User: The target is protein D of the bacterial toluene-4-monooxygenase system.

Its sequence: MKTVEKLEEGLVGPVLRGVDADIIDAVIAAAEIDNPDREVVVEDRGGYVRVHARGRFRLTRETMERILGRPFELRELEPSLSAFAGHVETGDEEWVWRLHTAAREG

The starting nanobody: EVQLVESGGGLVQPGGSLTLSCAASGFTVSSYSTAWYRQAPGKKRELVAGIYSDGSTFYMDSVKGRFTISRDNAKNSVYLQMNSLRAEDTAVYYCARSSDGYFFGAFFDHWGQGTLVTVSS

Folding the sequences together gives this model.
Amino acid sequence: MKTVEKLEEGLVGPVLRGVDADIIDAVIAAAEIDNPDREVVVEDRGGYVRVHARGRFRLTRETMERILGRPFELRELEPSLSAFAGHVETGDEEWVWRLHTAAREG
Amino acid sequence: EVQLVESGGGLVQPGGSLTLSCAASGFTVSSYSTAWYRQAPGKKRELVAGIYSDGSTFYMDSVKGRFTISRDNAKNSVYLQMNSLRAEDTAVYYCARSSDGYFFGAFFDHWGQGTLVTVSS
């Protein structure tokens, strides 16, 4: 039995809590748009929603605004962002989760 | 056995500063990610800031520019320097250990007991 290194086959991305359902639904939709070359994995785990992709997960302000039909700042995710997997890099226009990049070995 | 002990909380006026400490035993802090969470009365515990094993850091927007997380490997401790404190920073602050690259607040197996920060006139 192996202790699972909790990257779960390299999945990275946010874990969201469901008090703002319109924002969570928008993240799910945006995930496919902002990560078109990757399979997006969505898991509803009893009050938490994991929205992940392998190796890299990107979420952009532009796509969120388009889906919500209103101005949106990515910091509005923070009340819903209960956890995440991977190394997050935050900015005004995009947040990107990646596998820990200190290692290049496979 | 793994232990985390928070200290440094207290009563402070708005605009003031505090340094919180998280003393670790039973593991080497530089081998793990460490995060600070806080919980105000009646609210869910929320992520504040974290430090990865490689020393890189992240901050939630509510504390960027005001709080700084750091680590002292010789003392096996993590610190949260809190400046420009506001009433909304009032909470019990917890440090928690996680695997590097994972910050699963709802799934942390080990938390400290917390240290209370009260920001009030």

Where is the site?

Reply: It spans loops and strands around target Phe84 to Val88. All structures and outcomes here are computed, with no experiment behind them. Numbering runs sequentially along each chain, without an antibody scheme.

User: What does glutamine in place of Asp54 do in the binder's CDR2?

Reply: Asp54 rests against target His100. Predicted binding is weaker. The mutant has no reliable pose, leaving the cause unclear.

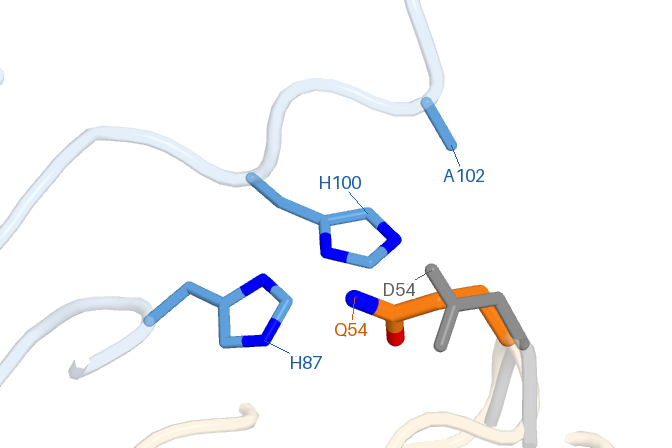
Glutamine (orange) in place of Asp54 (gray), with target His87 and His100 (blue). The close-ups each come from a single predicted structure, whose polar contacts are dashed; the discussion ignores those that don't recur across predictions.

User: And leucine in place of Tyr102, in CDR3?

Reply: Tyr102 touches target Lys6, Leu7 and Ala85 and hydrogen-bonds to Leu7's backbone. The mutant comes out behind in the prediction. Its placement is uncertain, but losing the ring and hydroxyl may matter.

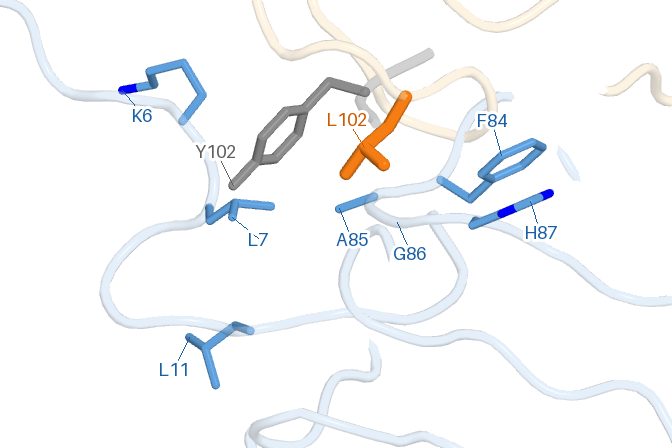
Leucine in place of Tyr102, with target Lys6, Leu7 and Ala85.

User: What about tryptophan, isoleucine and methionine in place of CDR3's Phe103, Phe104 and Gly105?

Reply: Phe103 contacts target Phe84 and pairs with its backbone, Phe104 meets target Ala85, and Gly105 grazes target Ser82 and Ala83. The modelled interaction gets weaker. No dependable pose emerges, and no single substitution can be blamed.

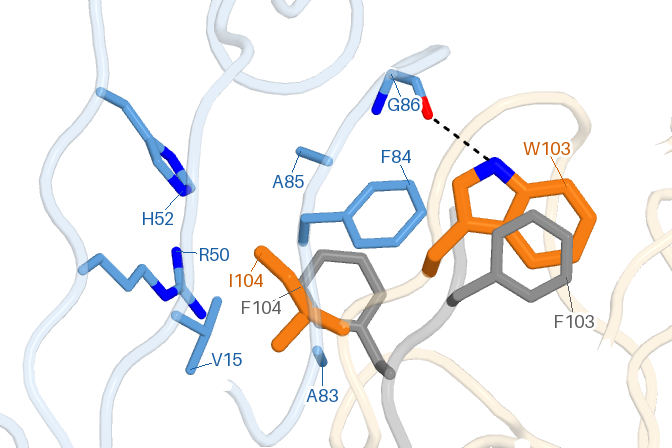
Tryptophan and isoleucine in place of Phe103 and Phe104, with target Phe84 and Ala85.

User: Tyrosine in place of CDR2's Phe58, with serines in place of CDR3's Phe103 and Phe108?

Reply: Phe58 lies against target Phe84 and Val88, Phe103 also meets Phe84, and Phe108 has no lasting contact. Predicted binding is much stronger, and this becomes the working design. Tyr58 keeps the same partners, Ser103 meets target Ala85, and Ser108 stays free. The binder shifts: Asp54 hydrogen-bonds to target His87, while some framework contacts with target Arg75 and Glu78 disappear. Less bulk may let CDR3 settle better, though the substitutions share the credit.

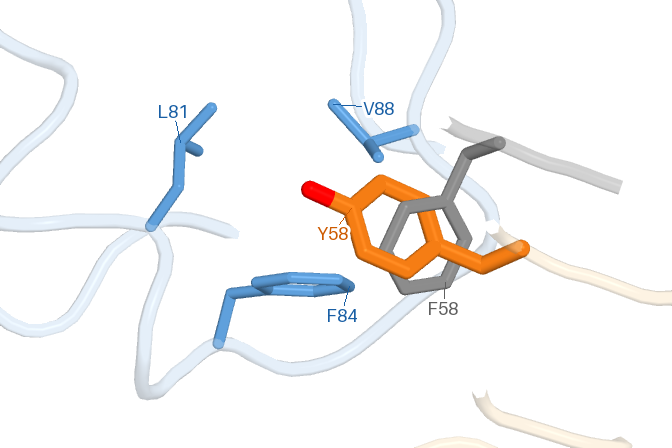
Tyrosine in place of Phe58, with target Leu81, Phe84 and Val88.

User: Serine in place of that Tyr58?

Reply: The ring covers target Phe84 and Val88. Replacing it is predicted to destabilize the complex severely. The pose is unresolved; serine is probably too small for this hydrophobic patch.

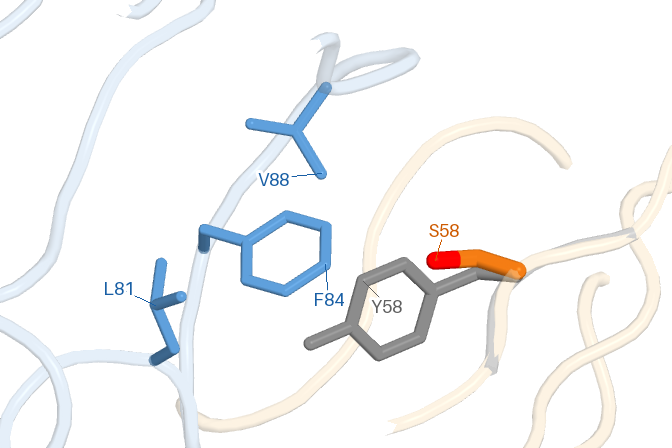
Serine in place of Tyr58, with target Phe84 and Val88.

User: How about asparagine, valine and tyrosine in place of Asp54, Tyr102 and CDR3's Ala106?

Reply: Asp54 bonds to target His87, Tyr102 contacts target Val12, Ala85, Gly86 and Leu99, and Ala106 skims target Arg17 and Ala83. This mutant comes out far behind in the prediction. In a shifted pose, Asn54 loses the hydrogen bond, Val102 keeps a backbone bond to target Gly86 and meets His100, and Tyr106 makes only glancing contact. Binder Phe107 also leaves target His52 and Phe84, so several losses may add up.

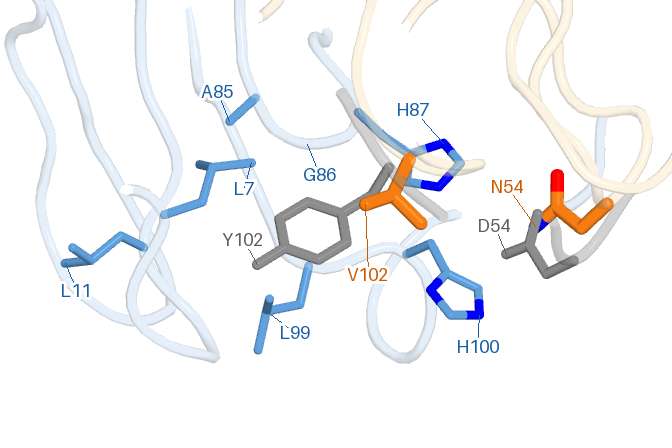
Valine and asparagine in place of Tyr102 and Asp54, with target Gly86, His87 and His100.

User: Glutamine in place of Ser99, in CDR3?

Reply: Ser99 has no consistent target partner. The substitution is predicted to boost binding and joins the working design. Gln99 hydrogen-bonds to the backbone of target Glu5 and Leu7, and binder Ala106 settles against Glu5. The longer side chain likely spans a gap that serine cannot.

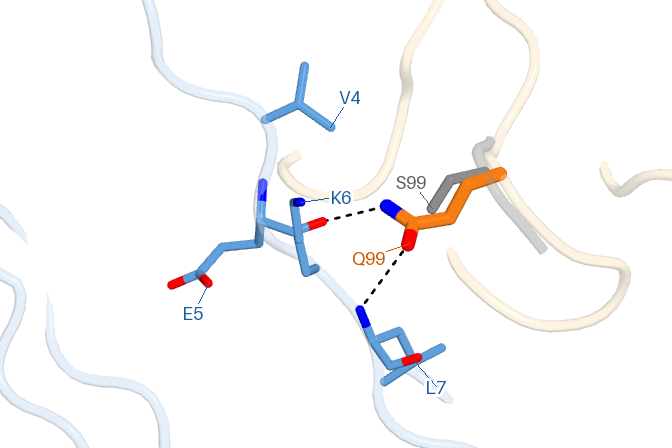
Glutamine in place of Ser99, with target Glu5 and Leu7.

User: Leucine in place of CDR2's Ser56, with tryptophan and isoleucine in place of Ser103 and Phe104?

Reply: Ser56 brushes target His87 and His100, Ser103 touches target Ala85, and Phe104 now lies against target Phe84, their backbones bonded. The modelled interaction gets much weaker. Without a trustworthy pose, crowding by tryptophan and loss of the Phe104 ring are only possibilities.

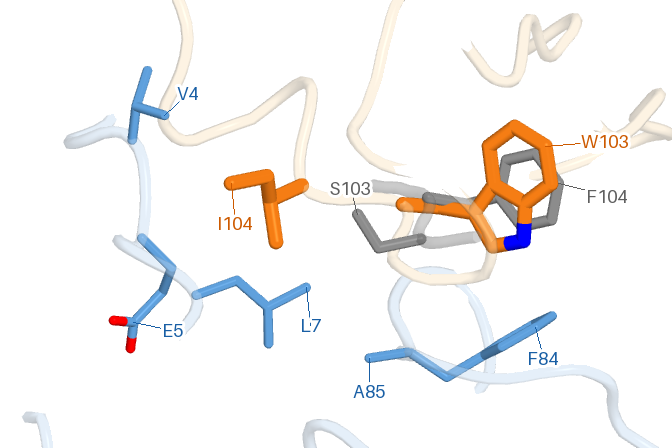
Tryptophan and isoleucine in place of Ser103 and Phe104, with target Leu7, Phe84 and Ala85.

User: What happens with leucine in place of Gly105?

Reply: Gly105 hardly reaches target Ser82 and Ala83. Predicted binding is far weaker. Leucine gains contact with target Ala83 and Phe84, but the binder moves and Gln99 loses its bond to target Glu5. The loop may need glycine's compactness or flexibility.

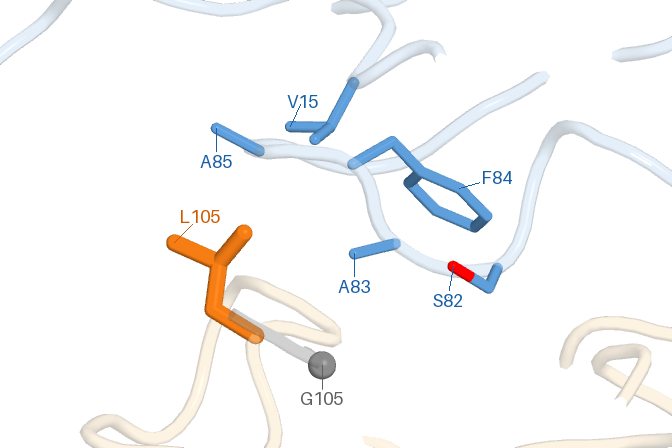
Leucine in place of Gly105, with target Ser82, Ala83 and Phe84.

User: Within CDR3, leucines in place of Asp100 and Tyr102, and threonine in place of Asp109?

Reply: The aspartates graze target Leu7 and Val4, respectively. Tyr102 nestles against target Leu7, Ala85 and Leu99 and bonds to the backbone of Gly10 and Gly86. Together the substitutions are predicted to diminish binding sharply. No clear pose results, though losing the well-connected tyrosine is a plausible cause.

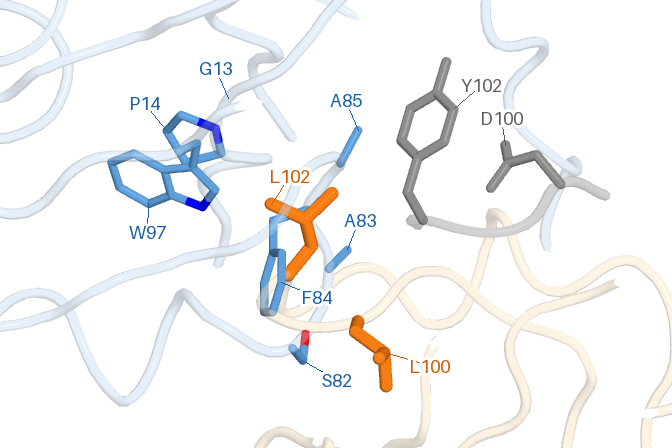
Leucines in place of Asp100 and Tyr102, with target Ala83, Phe84 and Ala85.

User: Asparagine in place of Tyr52, in CDR2?

Reply: Tyr52 lies along target Gly86 and His87, hydrogen-bonding to Gly86's backbone. In the prediction, the mutant comes out far behind. It cannot be placed reliably; asparagine presumably lacks the necessary reach and flat surface.

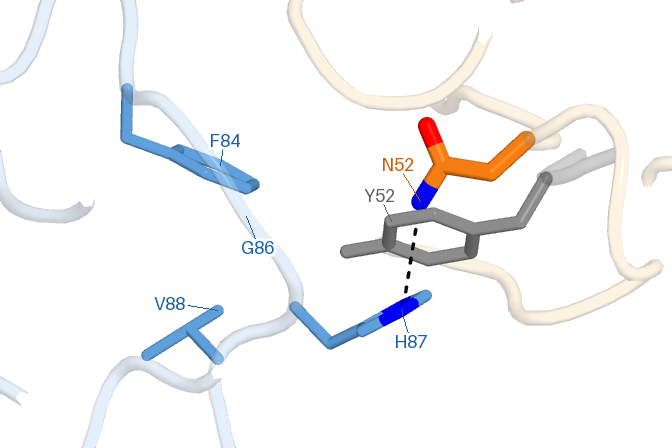
Asparagine in place of Tyr52, with target Gly86 and His87.

User: Tyrosine in place of Ser103?

Reply: Ser103 sits against target Ala85. The change is predicted to destabilize the complex greatly. Tyrosine touches target His52 as well as Ala85, but the pose moves and Asp54 loses its bond to target His87. A large ring here seems to displace other contacts.

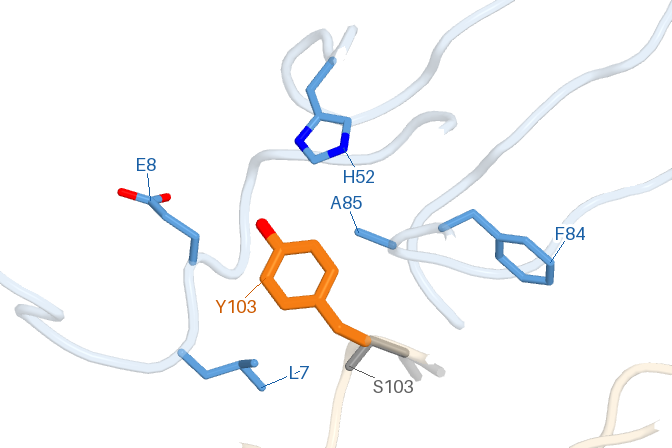
Tyrosine in place of Ser103, with target His52 and Ala85.

User: Asparagine, aspartate and leucine in place of Asp100, Ser103 and Asp109?

Reply: Ser103 contacts target Ala85, while the original aspartates only skim target Leu7 and Val4. Predicted binding is much weaker. Asp103 still meets Ala85, but the other two have no stable partners. Gln99 loses its bond to target Glu5, and Tyr102 leaves target Leu7. Moving charges around may unsettle the loop.

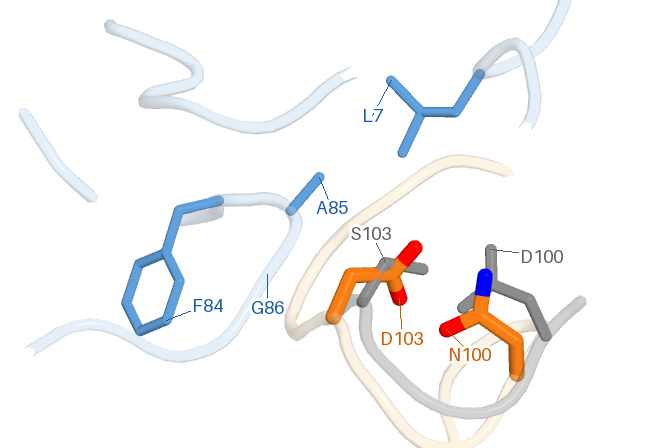
Aspartate and asparagine in place of Ser103 and Asp100, with target Leu7 and Ala85.

User: And lysine in place of Tyr102?

Reply: Tyr102 touches target Leu7, Ala85 and Leu99 and bonds to Gly10 and Gly86. With lysine, the modelled interaction gets far weaker. The pose is uncertain, but a flexible, charged chain probably suits these nonpolar neighbors poorly.

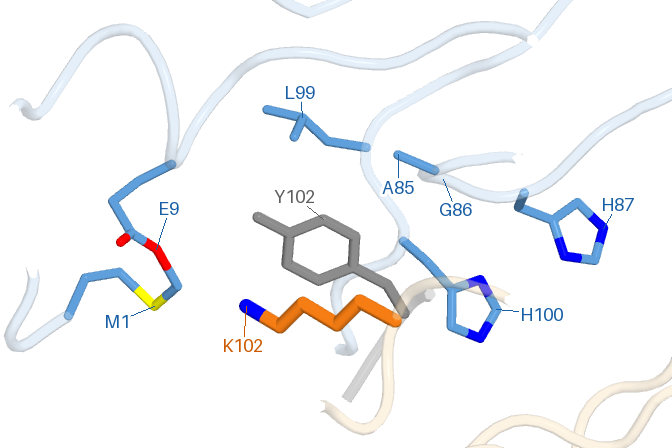
Lysine in place of Tyr102, with target Ala85, Gly86 and Leu99.

User: Asparagine in place of CDR3's Phe107?

Reply: Phe107 sits among target Glu5, Leu7, Val15, Arg50, Phe84 and Ala85. The substitution is predicted to diminish binding. Asn107 holds no lasting contact, the binder shifts, and Gln99's bond to target Glu5 goes. A small amide likely cannot fill the ring's space.

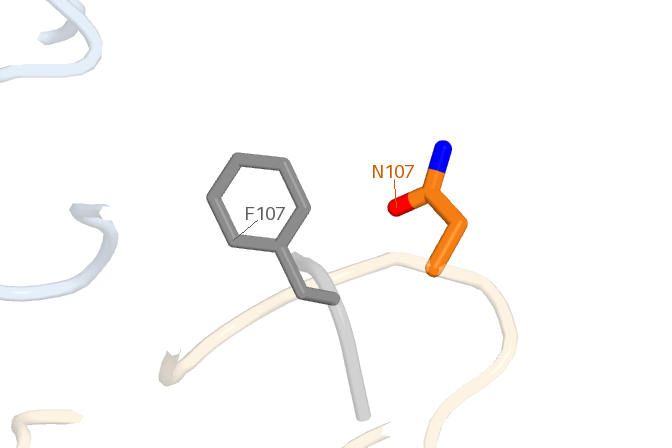
Asparagine in place of Phe107, with no target residue near enough to draw.

User: Histidine in place of Phe104?

Reply: Phe104 leans on target Phe84 and pairs with its backbone. The mutant comes out far behind in the prediction. No convincing pose shows why, though histidine may be too polar for this contact.

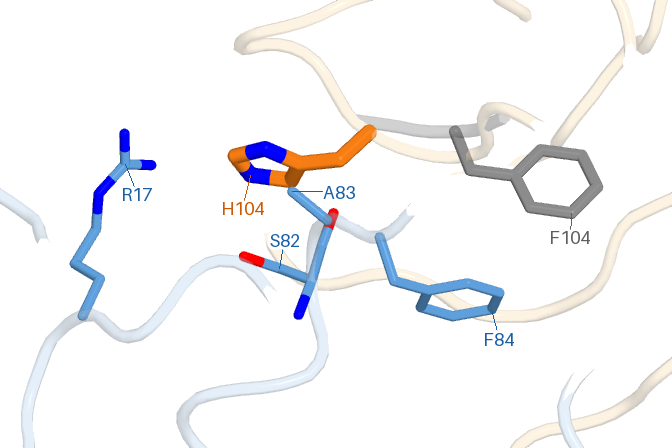
Histidine in place of Phe104, with target Ala83 and Phe84.

User: Aspartate in place of CDR1's Ser31, with serine and phenylalanine in place of Gln99 and Ser108?

Reply: Ser31 has no regular partner, Gln99 bonds to target Glu5 and Leu7, and Ser108 brushes target Val4. Predicted binding is much weaker. None of the new residues holds a contact, and binder Ala106 and Tyr102 lose target Glu5 and Leu7, respectively. Losing glutamine's bonds plausibly contributes, though its effect is not isolated here.

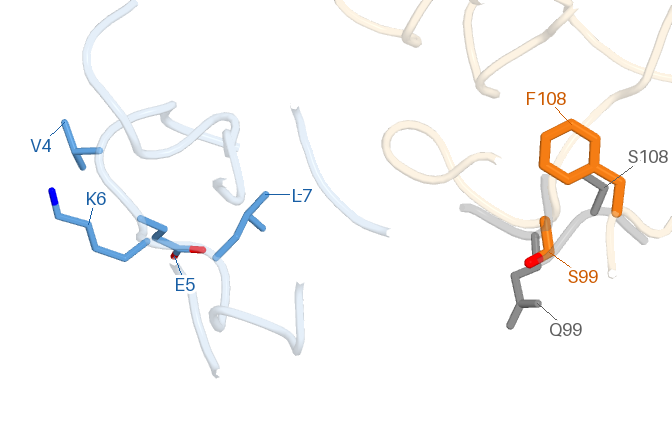
Serine and phenylalanine in place of Gln99 and Ser108, with target Val4, Glu5 and Leu7.

User: Which design is best overall?

Reply: The working design with Tyr58, Gln99, Ser103 and Ser108 comes out far ahead of the start in the prediction, with moderate confidence in its interface.

Its sequence: EVQLVESGGGLVQPGGSLTLSCAASGFTVSSYSTAWYRQAPGKKRELVAGIYSDGSTYYMDSVKGRFTISRDNAKNSVYLQMNSLRAEDTAVYYCARSQDGYSFGAFSDHWGQGTLVTVSS

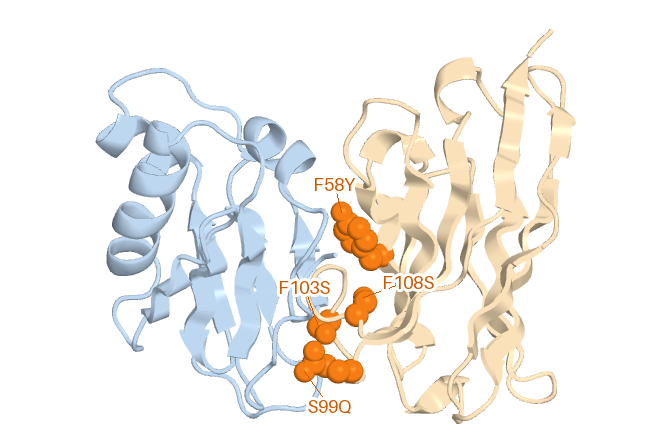
The whole complex, with the target pale blue, the binder pale orange and the substituted side chains as orange spheres.

User: What does this target want from a binder?

Reply: The predictions favor aromatic side chains around target Phe84 to Val88: binder Tyr58, Phe104 and Phe107 for hydrophobic packing, and Tyr52 and Tyr102 for both packing and hydrogen bonds. They also favor polar residues of suitable length, with Asp54 beside target His87 and His100, and Gln99 reaching the backbone of target Glu5 and Leu7.

Between the CDR3 rings, small, neutral Ser103 and Gly105 are preferred. The predictions argue against adding bulk there, even when it gains a contact, and against trading the interface rings for smaller, more polar or charged side chains.